# A minibinder against a DUF7352 domain-containing protein

The target was a DUF7352 domain-containing protein from Gammaproteobacteria.

Target sequence: MKTIHKHRLDISSQVQELRLPEDGTVLRVDYVAQEALIYMWVEVDADTVIDTPKETRRFKVFATGSGIPDNARYIGTTLDTLKPEAYHVFELKD

Starting binder sequence: GIPIFVEVWNIDDMEQLKPIKRALSGDIIRVSDFGIELDPNKRYYLYVYDDKTGKLLKKVRLN

Modelled complex:
């Protein structure tokens, strides 16, 4: 049985670190303009608690046209509802 | 102090409110350092972990 946890990312171009359970799978990213945040929903095992053993995973938000490392893993793209901007979320493997 | 990282969670909504923050175990960590607004109807906790092992060291209610 699975459950879903919610995480926040800033729209900044800096590397952002989260601790996720080892089996955590990112389901979706969405930008919420009122809060200027990207939400990320992660599917986890249903018995997962906040202090369950976790691994550090690194995420970065790229603008259209930015250079992206070849080994980065695509997570999702979300649109700014107030302007013609897209935020592309990748996981960095280093 | 030993290297640590901290997380802030809303446990009613299962939501982490900011990416992790690194520090040393002797450092003063203020709620204002996270730039978050607390809903008085929700329970928020600070979780402190050993940065090397990932072991939970401390769990502190924020509100």
């Amino acid at each position: 049985m699975k459950t879903i946890h919610k995480h926040r990312l800033d729209i900044s171009s800096q590397v952002q670190e989260l601790r996720l359970p080892e089996d955590g799978t990112v389901l979706r990213v969405d930008y919420v303009a009122q809060e200027a945040l990207i939400y990320m929903w992660v599917e986890v095992d249903a018995d997962t608690v906040i202090d369950t053993p976790k691994e550090t995973r690194r995420f970065k938000v790229f603008a259209t046209g930015s250079g992206i490392p070849d080994n980065a893993r695509y997570i999702g793209t979300t649109l700014d509802t107030l302007k013609p901007e897209a935020y592309h979320v990748f996981e960095l493997k280093d | 102090g030993i290297p640590i990282f901290v997380e802030v969670w809303n446990i009613d909504d299962m939501e982490q409110l900011k990416p992790i923050k690194r520090a040393l175990s002797g450092d003063i960590i203020r709620v204002s350092d996270f730039g978050i607004e607390l809903d008085p109807n929700k329970r928020y906790y600070l979780y402190v972990y050993d940065d090397k092992t990932g072991k939970l060291l401390k769990k502190v209610r924020l509100n």

All structures and binding effects described here were computed rather than measured.

## The second strand and the loops

The first candidate carried Glu15Met, in the binder's second strand, where the glutamate had rested against target Lys6 and formed salt bridges with target Lys6 and Arg8. Predicted binding deteriorated relative to the starting design, which remained the parent sequence, the best so far and the basis for the next mutation. The variant could not be placed reliably on the target, plausibly because neutral methionine cannot pair with those positive charges.

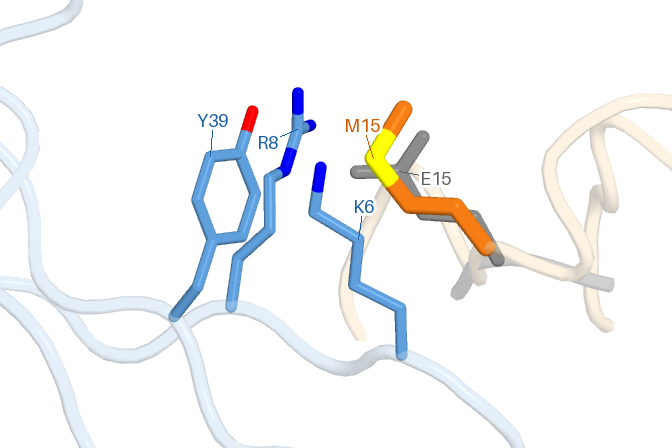
Binder Glu15Met, with the old side chain in gray, the new one in orange and target Lys6, Arg8 and Tyr39 in blue. In every panel, a dashed line is a polar contact in that particular model; only those that persist from model to model count as bonds in the text.

Glu37Thr altered a binder loop residue that had no lasting contact with the target. With this mutation, the complex was expected to be about as stable as before. Threonine made no lasting contact either, which probably explained the indifference, and it was not kept.

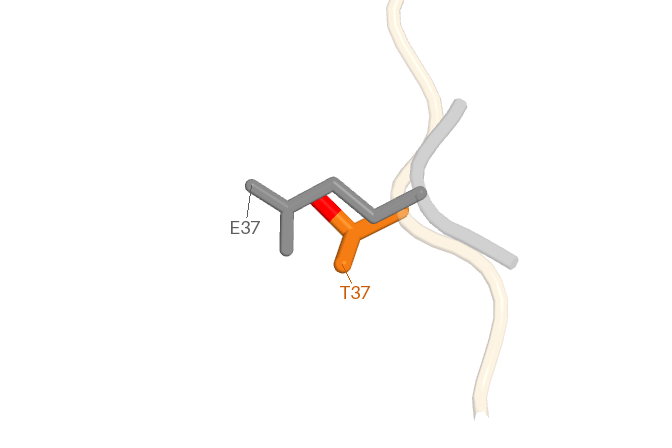
Binder Glu37Thr, with no target residue near enough to be drawn.

Lys18Met replaced another binder loop residue without a regular partner on the target. Once it was made, binding was predicted to be better, and this candidate became the parent sequence. The methionine grazed target Arg8 and Leu18, while binder Leu17 settled against target Arg8. Removing a positive charge near that arginine may have let the loop lie closer.

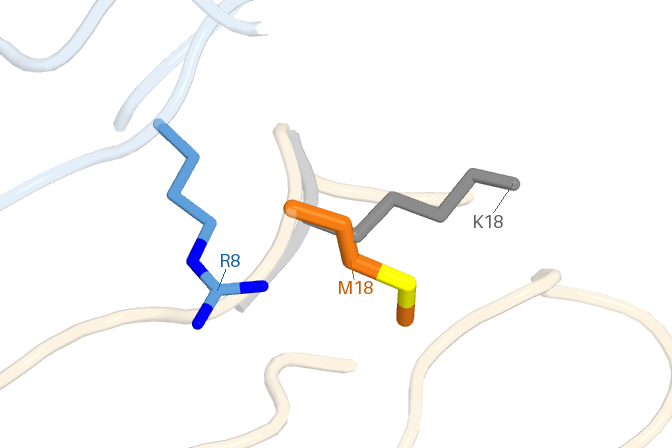
Binder Lys18Met beside target Arg8.

## Contacts with the target's strands

Trp9Tyr changed the binder's first strand, where tryptophan had lain against target His5, His7 and Ile50. Following this mutation, the binder was predicted to hold the target far less tightly, so tryptophan stayed. No dependable bound arrangement emerged. Tyrosine's smaller ring probably could not cover the histidines as the broad indole had.

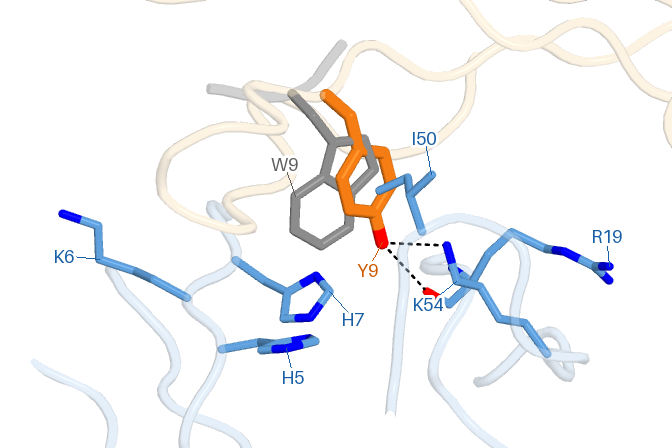
Binder Trp9Tyr with target His5, Lys6, His7, Arg19, Ile50 and Lys54.

Pro19Asp replaced a binder loop proline that had leaned on target Gln16. For this variant, computed binding strength shrank sharply, and the mutation was dropped. Aspartate only brushed target Arg19. Binder Phe5, Glu7 and Tyr49 gained contacts with target Lys54, but binder Glu15 lost its salt bridge to target Lys6, and target Arg8 lost both its backbone hydrogen bond with binder Gln16 and its packing with binder Leu17. Proline's rigidity had perhaps kept this whole stretch aligned.

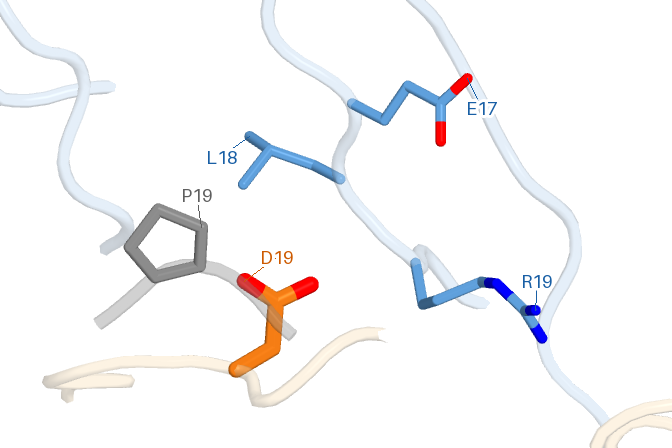
Binder Pro19Asp with target Glu17, Leu18 and Arg19, the old binder superimposed on the new pose.

Glu15Ser put a short, polar side chain in place of the binder glutamate that bridged target Lys6 and Arg8. Compared with the parent sequence, it produced much looser predicted binding and was discarded. The modelled binder found no well-defined position, consistent with serine having neither the charge nor the reach to engage those residues.

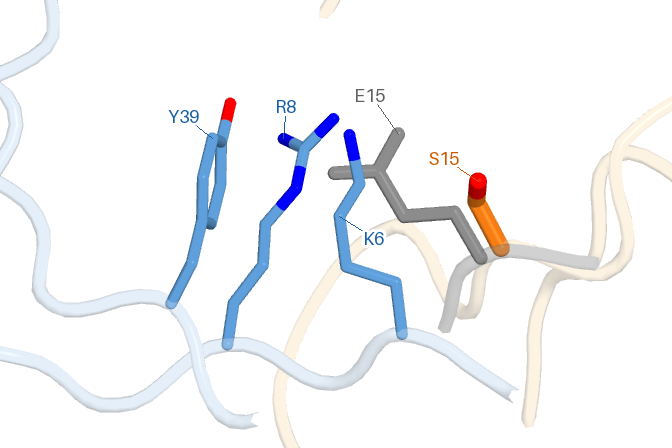
Binder Glu15Ser with target Lys6, Arg8 and Tyr39.

## The third strand and the loop before it

Ala23Tyr enlarged a residue in the binder's third strand that had made no persistent target contact. Predicted binding improved, and the mutation joined Met18 in the parent sequence. Tyrosine made no persistent contact either, and binder Ile20 ceased to lie against target Arg19, so the contacts did not explain the gain.

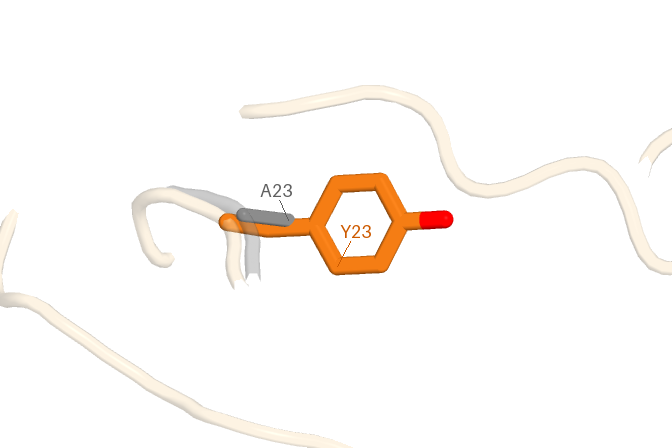
Binder Ala23Tyr, with no target residue within drawing distance.

Leu17Ile exchanged the binder loop leucine resting on target Arg8 for its isomer. With isoleucine there, the complex was expected to be less stable, and leucine was retained. The new residue still lay against target Arg8, leaving no lost contact to blame. Branching closer to the backbone may have suited the loop less well.

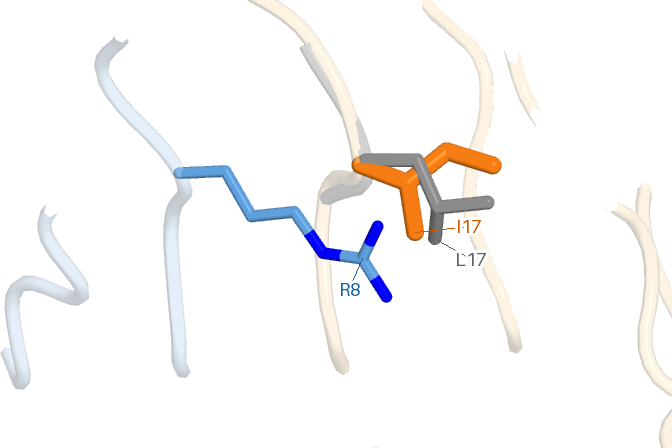
Binder Leu17Ile beside target Arg8.

Met18Phe placed an aromatic ring where the binder's methionine had lightly touched target Arg8 and Leu18. With this change made, binding was predicted to be better, and the parent sequence now carried Phe18 and Tyr23. The ring only skimmed target Arg8, and binder Trp9, Met14 and Tyr47 lost their packing against target Ile50. These contacts offered no clear explanation, although a stiffer nonpolar side chain might have steadied the loop.

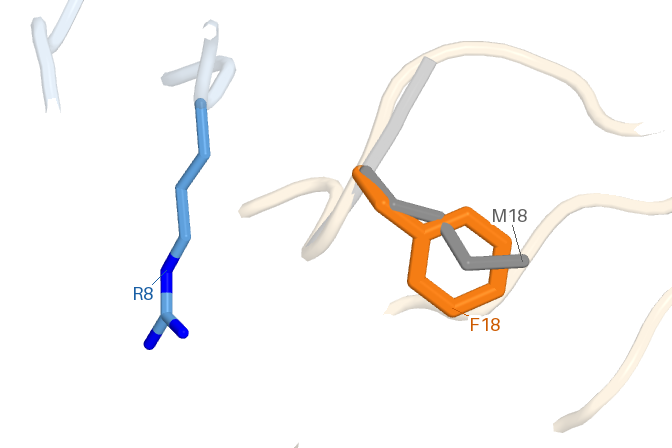
Binder Met18Phe beside target Arg8.

## Around target Arg8

Leu17Gln introduced an amide where the binder's leucine by now made only glancing contact with target Arg8. Following the mutation, the modelled binder bound far less tightly, and the parent sequence stood. Glutamine touched the arginine just as lightly, suggesting that leucine's nonpolar shape mattered for something beyond that contact, perhaps the conformation of the loop.

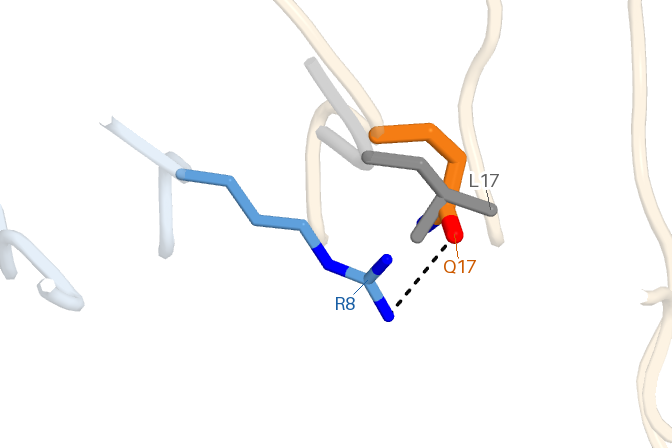
Binder Leu17Gln beside target Arg8.

Glu15Tyr set an aromatic side chain at the binder position that formed salt bridges with target Lys6 and Arg8. Predicted binding strength fell steeply for this candidate, which was set aside. Tyrosine lay against target Lys6, His7, Arg8 and Tyr39, and binder Tyr47 regained target Ile50, but the salt bridges were gone. Wider packing apparently could not replace the charge, which methionine and serine had also lacked.

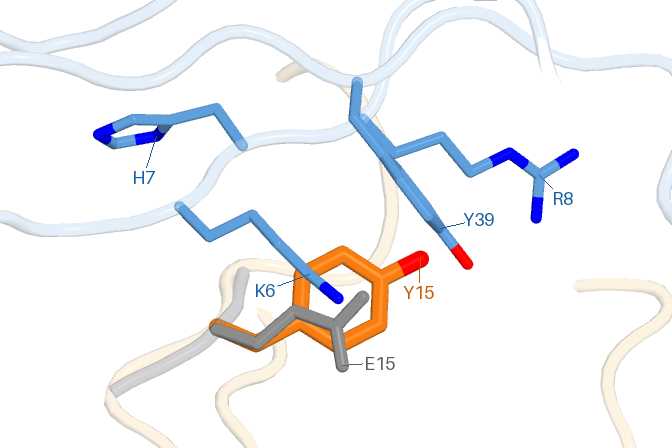
Binder Glu15Tyr with target Lys6, His7, Arg8 and Tyr39.

Gln16Arg changed a residue of the binder's second strand whose backbone was hydrogen-bonded to those of target Lys6 and Arg8, and which both touched and hydrogen-bonded to target His7. Against the parent sequence, it gave far looser computed binding and was not adopted. Arginine kept the backbone pairing and the packing, and also reached target Leu18 and the backbone of target Arg19, but lost the hydrogen bond to the histidine. That loss, or the added positive charge on an already basic surface, may have outweighed the new contacts.

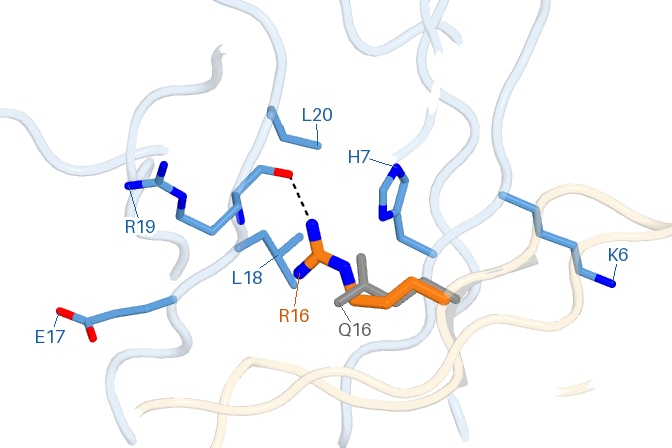
Binder Gln16Arg with target Lys6, His7, Glu17, Leu18, Arg19 and Leu20.

Phe18Tyr added a hydroxyl to the binder ring that skimmed target Arg8. Predicted binding deteriorated greatly, so phenylalanine stayed. Tyrosine formed a hydrogen bond with target Asp10, binder Glu7 gained a salt bridge to target Lys54, and binder Trp9 and Ile11 met target Ile50. However, binder Gln16 lost its backbone hydrogen bond with target Arg8, suggesting that satisfying the hydroxyl had pulled the paired strands partly apart.

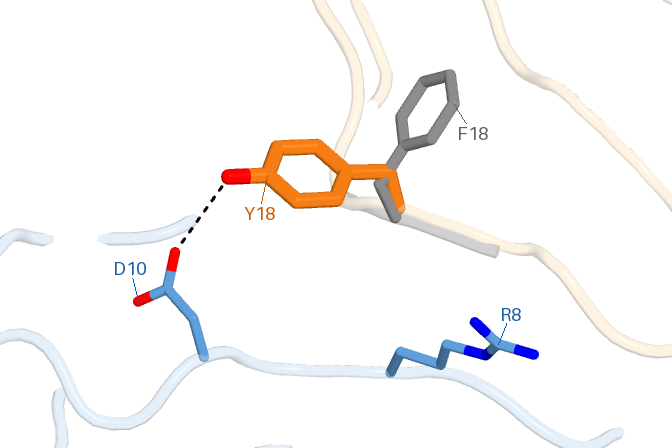
Binder Phe18Tyr with target Arg8 and Asp10.

Leu17Asp brought a negative charge to the binder position that brushed target Arg8. With aspartate in place, the complex was expected to be much less stable, and the candidate was rejected. Its placement on the target was uncertain. Although an acid can pair with arginine, this position seemed to need leucine's shape and nonpolar character, as the isoleucine and glutamine variants had implied.

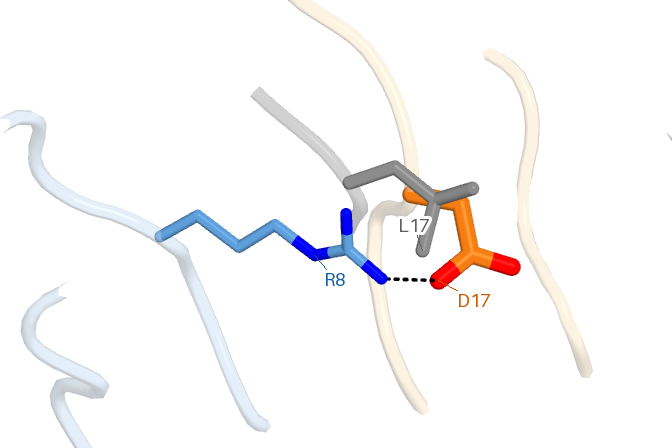
Binder Leu17Asp beside target Arg8.

## The target's histidines and Gln16

Trp9Tyr was made again, now in the parent sequence containing Phe18 and Tyr23, where the binder's tryptophan covered only target His5 and His7. After the mutation, the binder was predicted to bind far less tightly, and tryptophan was again retained. Tyrosine made only faint contact with target His7, Arg19 and Lys54, while binder Pro19 gained target Leu18 and binder Tyr47 gained target Ile50. The result on both backgrounds pointed to coverage of the histidines as the indole's likely contribution.

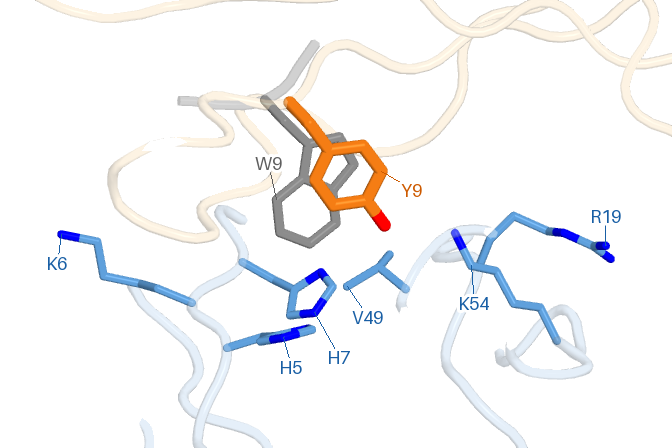
Binder Trp9Tyr with target His5, Lys6, His7, Arg19, Val49 and Lys54.

Pro19Arg substituted a long, positive side chain for the binder proline that sat against target Gln16. For this variant, predicted binding strength dropped markedly, and the parent sequence was unchanged. No convincing bound structure was obtained. Since aspartate had also fared badly, loss of the proline ring seemed a likelier cause than the sign of the charge.

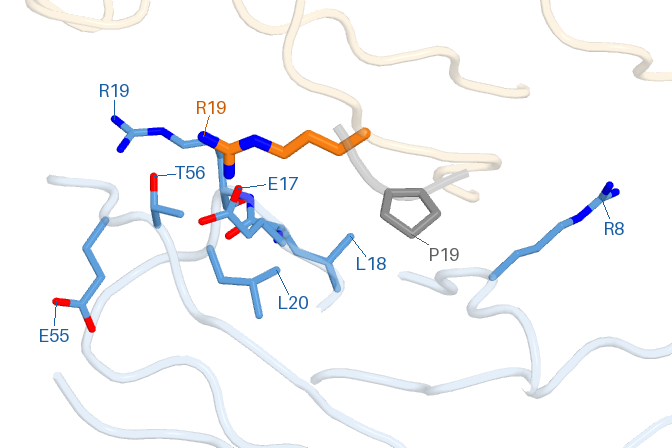
Binder Pro19Arg superimposed on the earlier design's pose, with target Arg8, Glu17, Leu18, Arg19, Leu20, Glu55 and Thr56.

Pro19Gln put a neutral amide in place of the same binder proline next to target Gln16. Relative to the parent sequence, it produced much looser modelled binding and was not carried forward. The binder shifted, with the glutamine lying against target Leu18 and Arg19 and hydrogen-bonding to the latter's backbone. Binder Tyr47 reached target Ile50, and binder Asp51 formed a salt bridge with target Arg19. In exchange, binder Trp9 left target His7, binder Glu15 lost its salt bridge to target Lys6, and binder Gln16 lost its backbone bond to target Arg8. Proline again appeared to hold the neighboring strand in position.

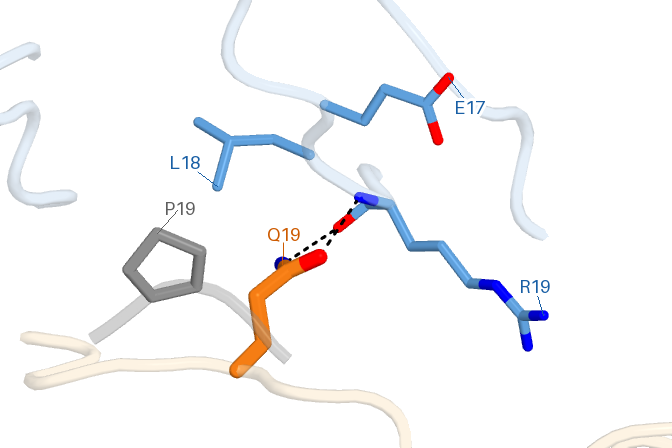
Binder Pro19Gln with target Glu17, Leu18 and Arg19, the old binder superimposed on the new pose.

## The interface as a whole

The best design combined Lys18Phe, reached by way of methionine, with Ala23Tyr. It was predicted to bind far better than the starting design, and its interface was modelled with confidence.

Final binder sequence: GIPIFVEVWNIDDMEQLFPIKRYLSGDIIRVSDFGIELDPNKRYYLYVYDDKTGKLLKKVRLN

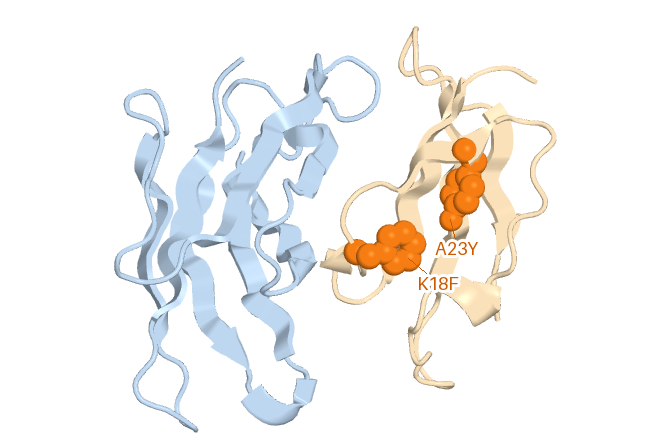
The whole final complex, with the target in pale blue, the binder in pale orange and the changed side chains, Phe18 and Tyr23, as orange spheres.

The predictions favored a binder that paired its backbone with the target's strands, through binder Met14 and Gln16 at target Lys6 and Arg8, and binder Ile20 at target Glu17. Around that pairing they favored a broad tryptophan at binder position 9 over target His5 and His7, a negative glutamate at 15 for target Lys6 and Arg8, and a neutral, hydrogen-bonding glutamine at 16 for target His7. Binder Phe5 against target Arg19 and the salt bridge from binder Arg22 to target Glu17 persisted but were never tested by mutation, whereas packing on target Ile50 appeared dispensable.

In the binder's loop, the predictions preferred leucine at 17, nonpolar phenylalanine at 18 and rigid proline at 19, with tyrosine at 23 in the next strand helping for no evident reason. They argued against removing the charge at 15, shrinking the ring at 9, placing arginine at 16, putting polar groups at 17 or 18, and replacing the proline. New contacts at the margins did not make up for disturbing the central strand pairing and salt bridges.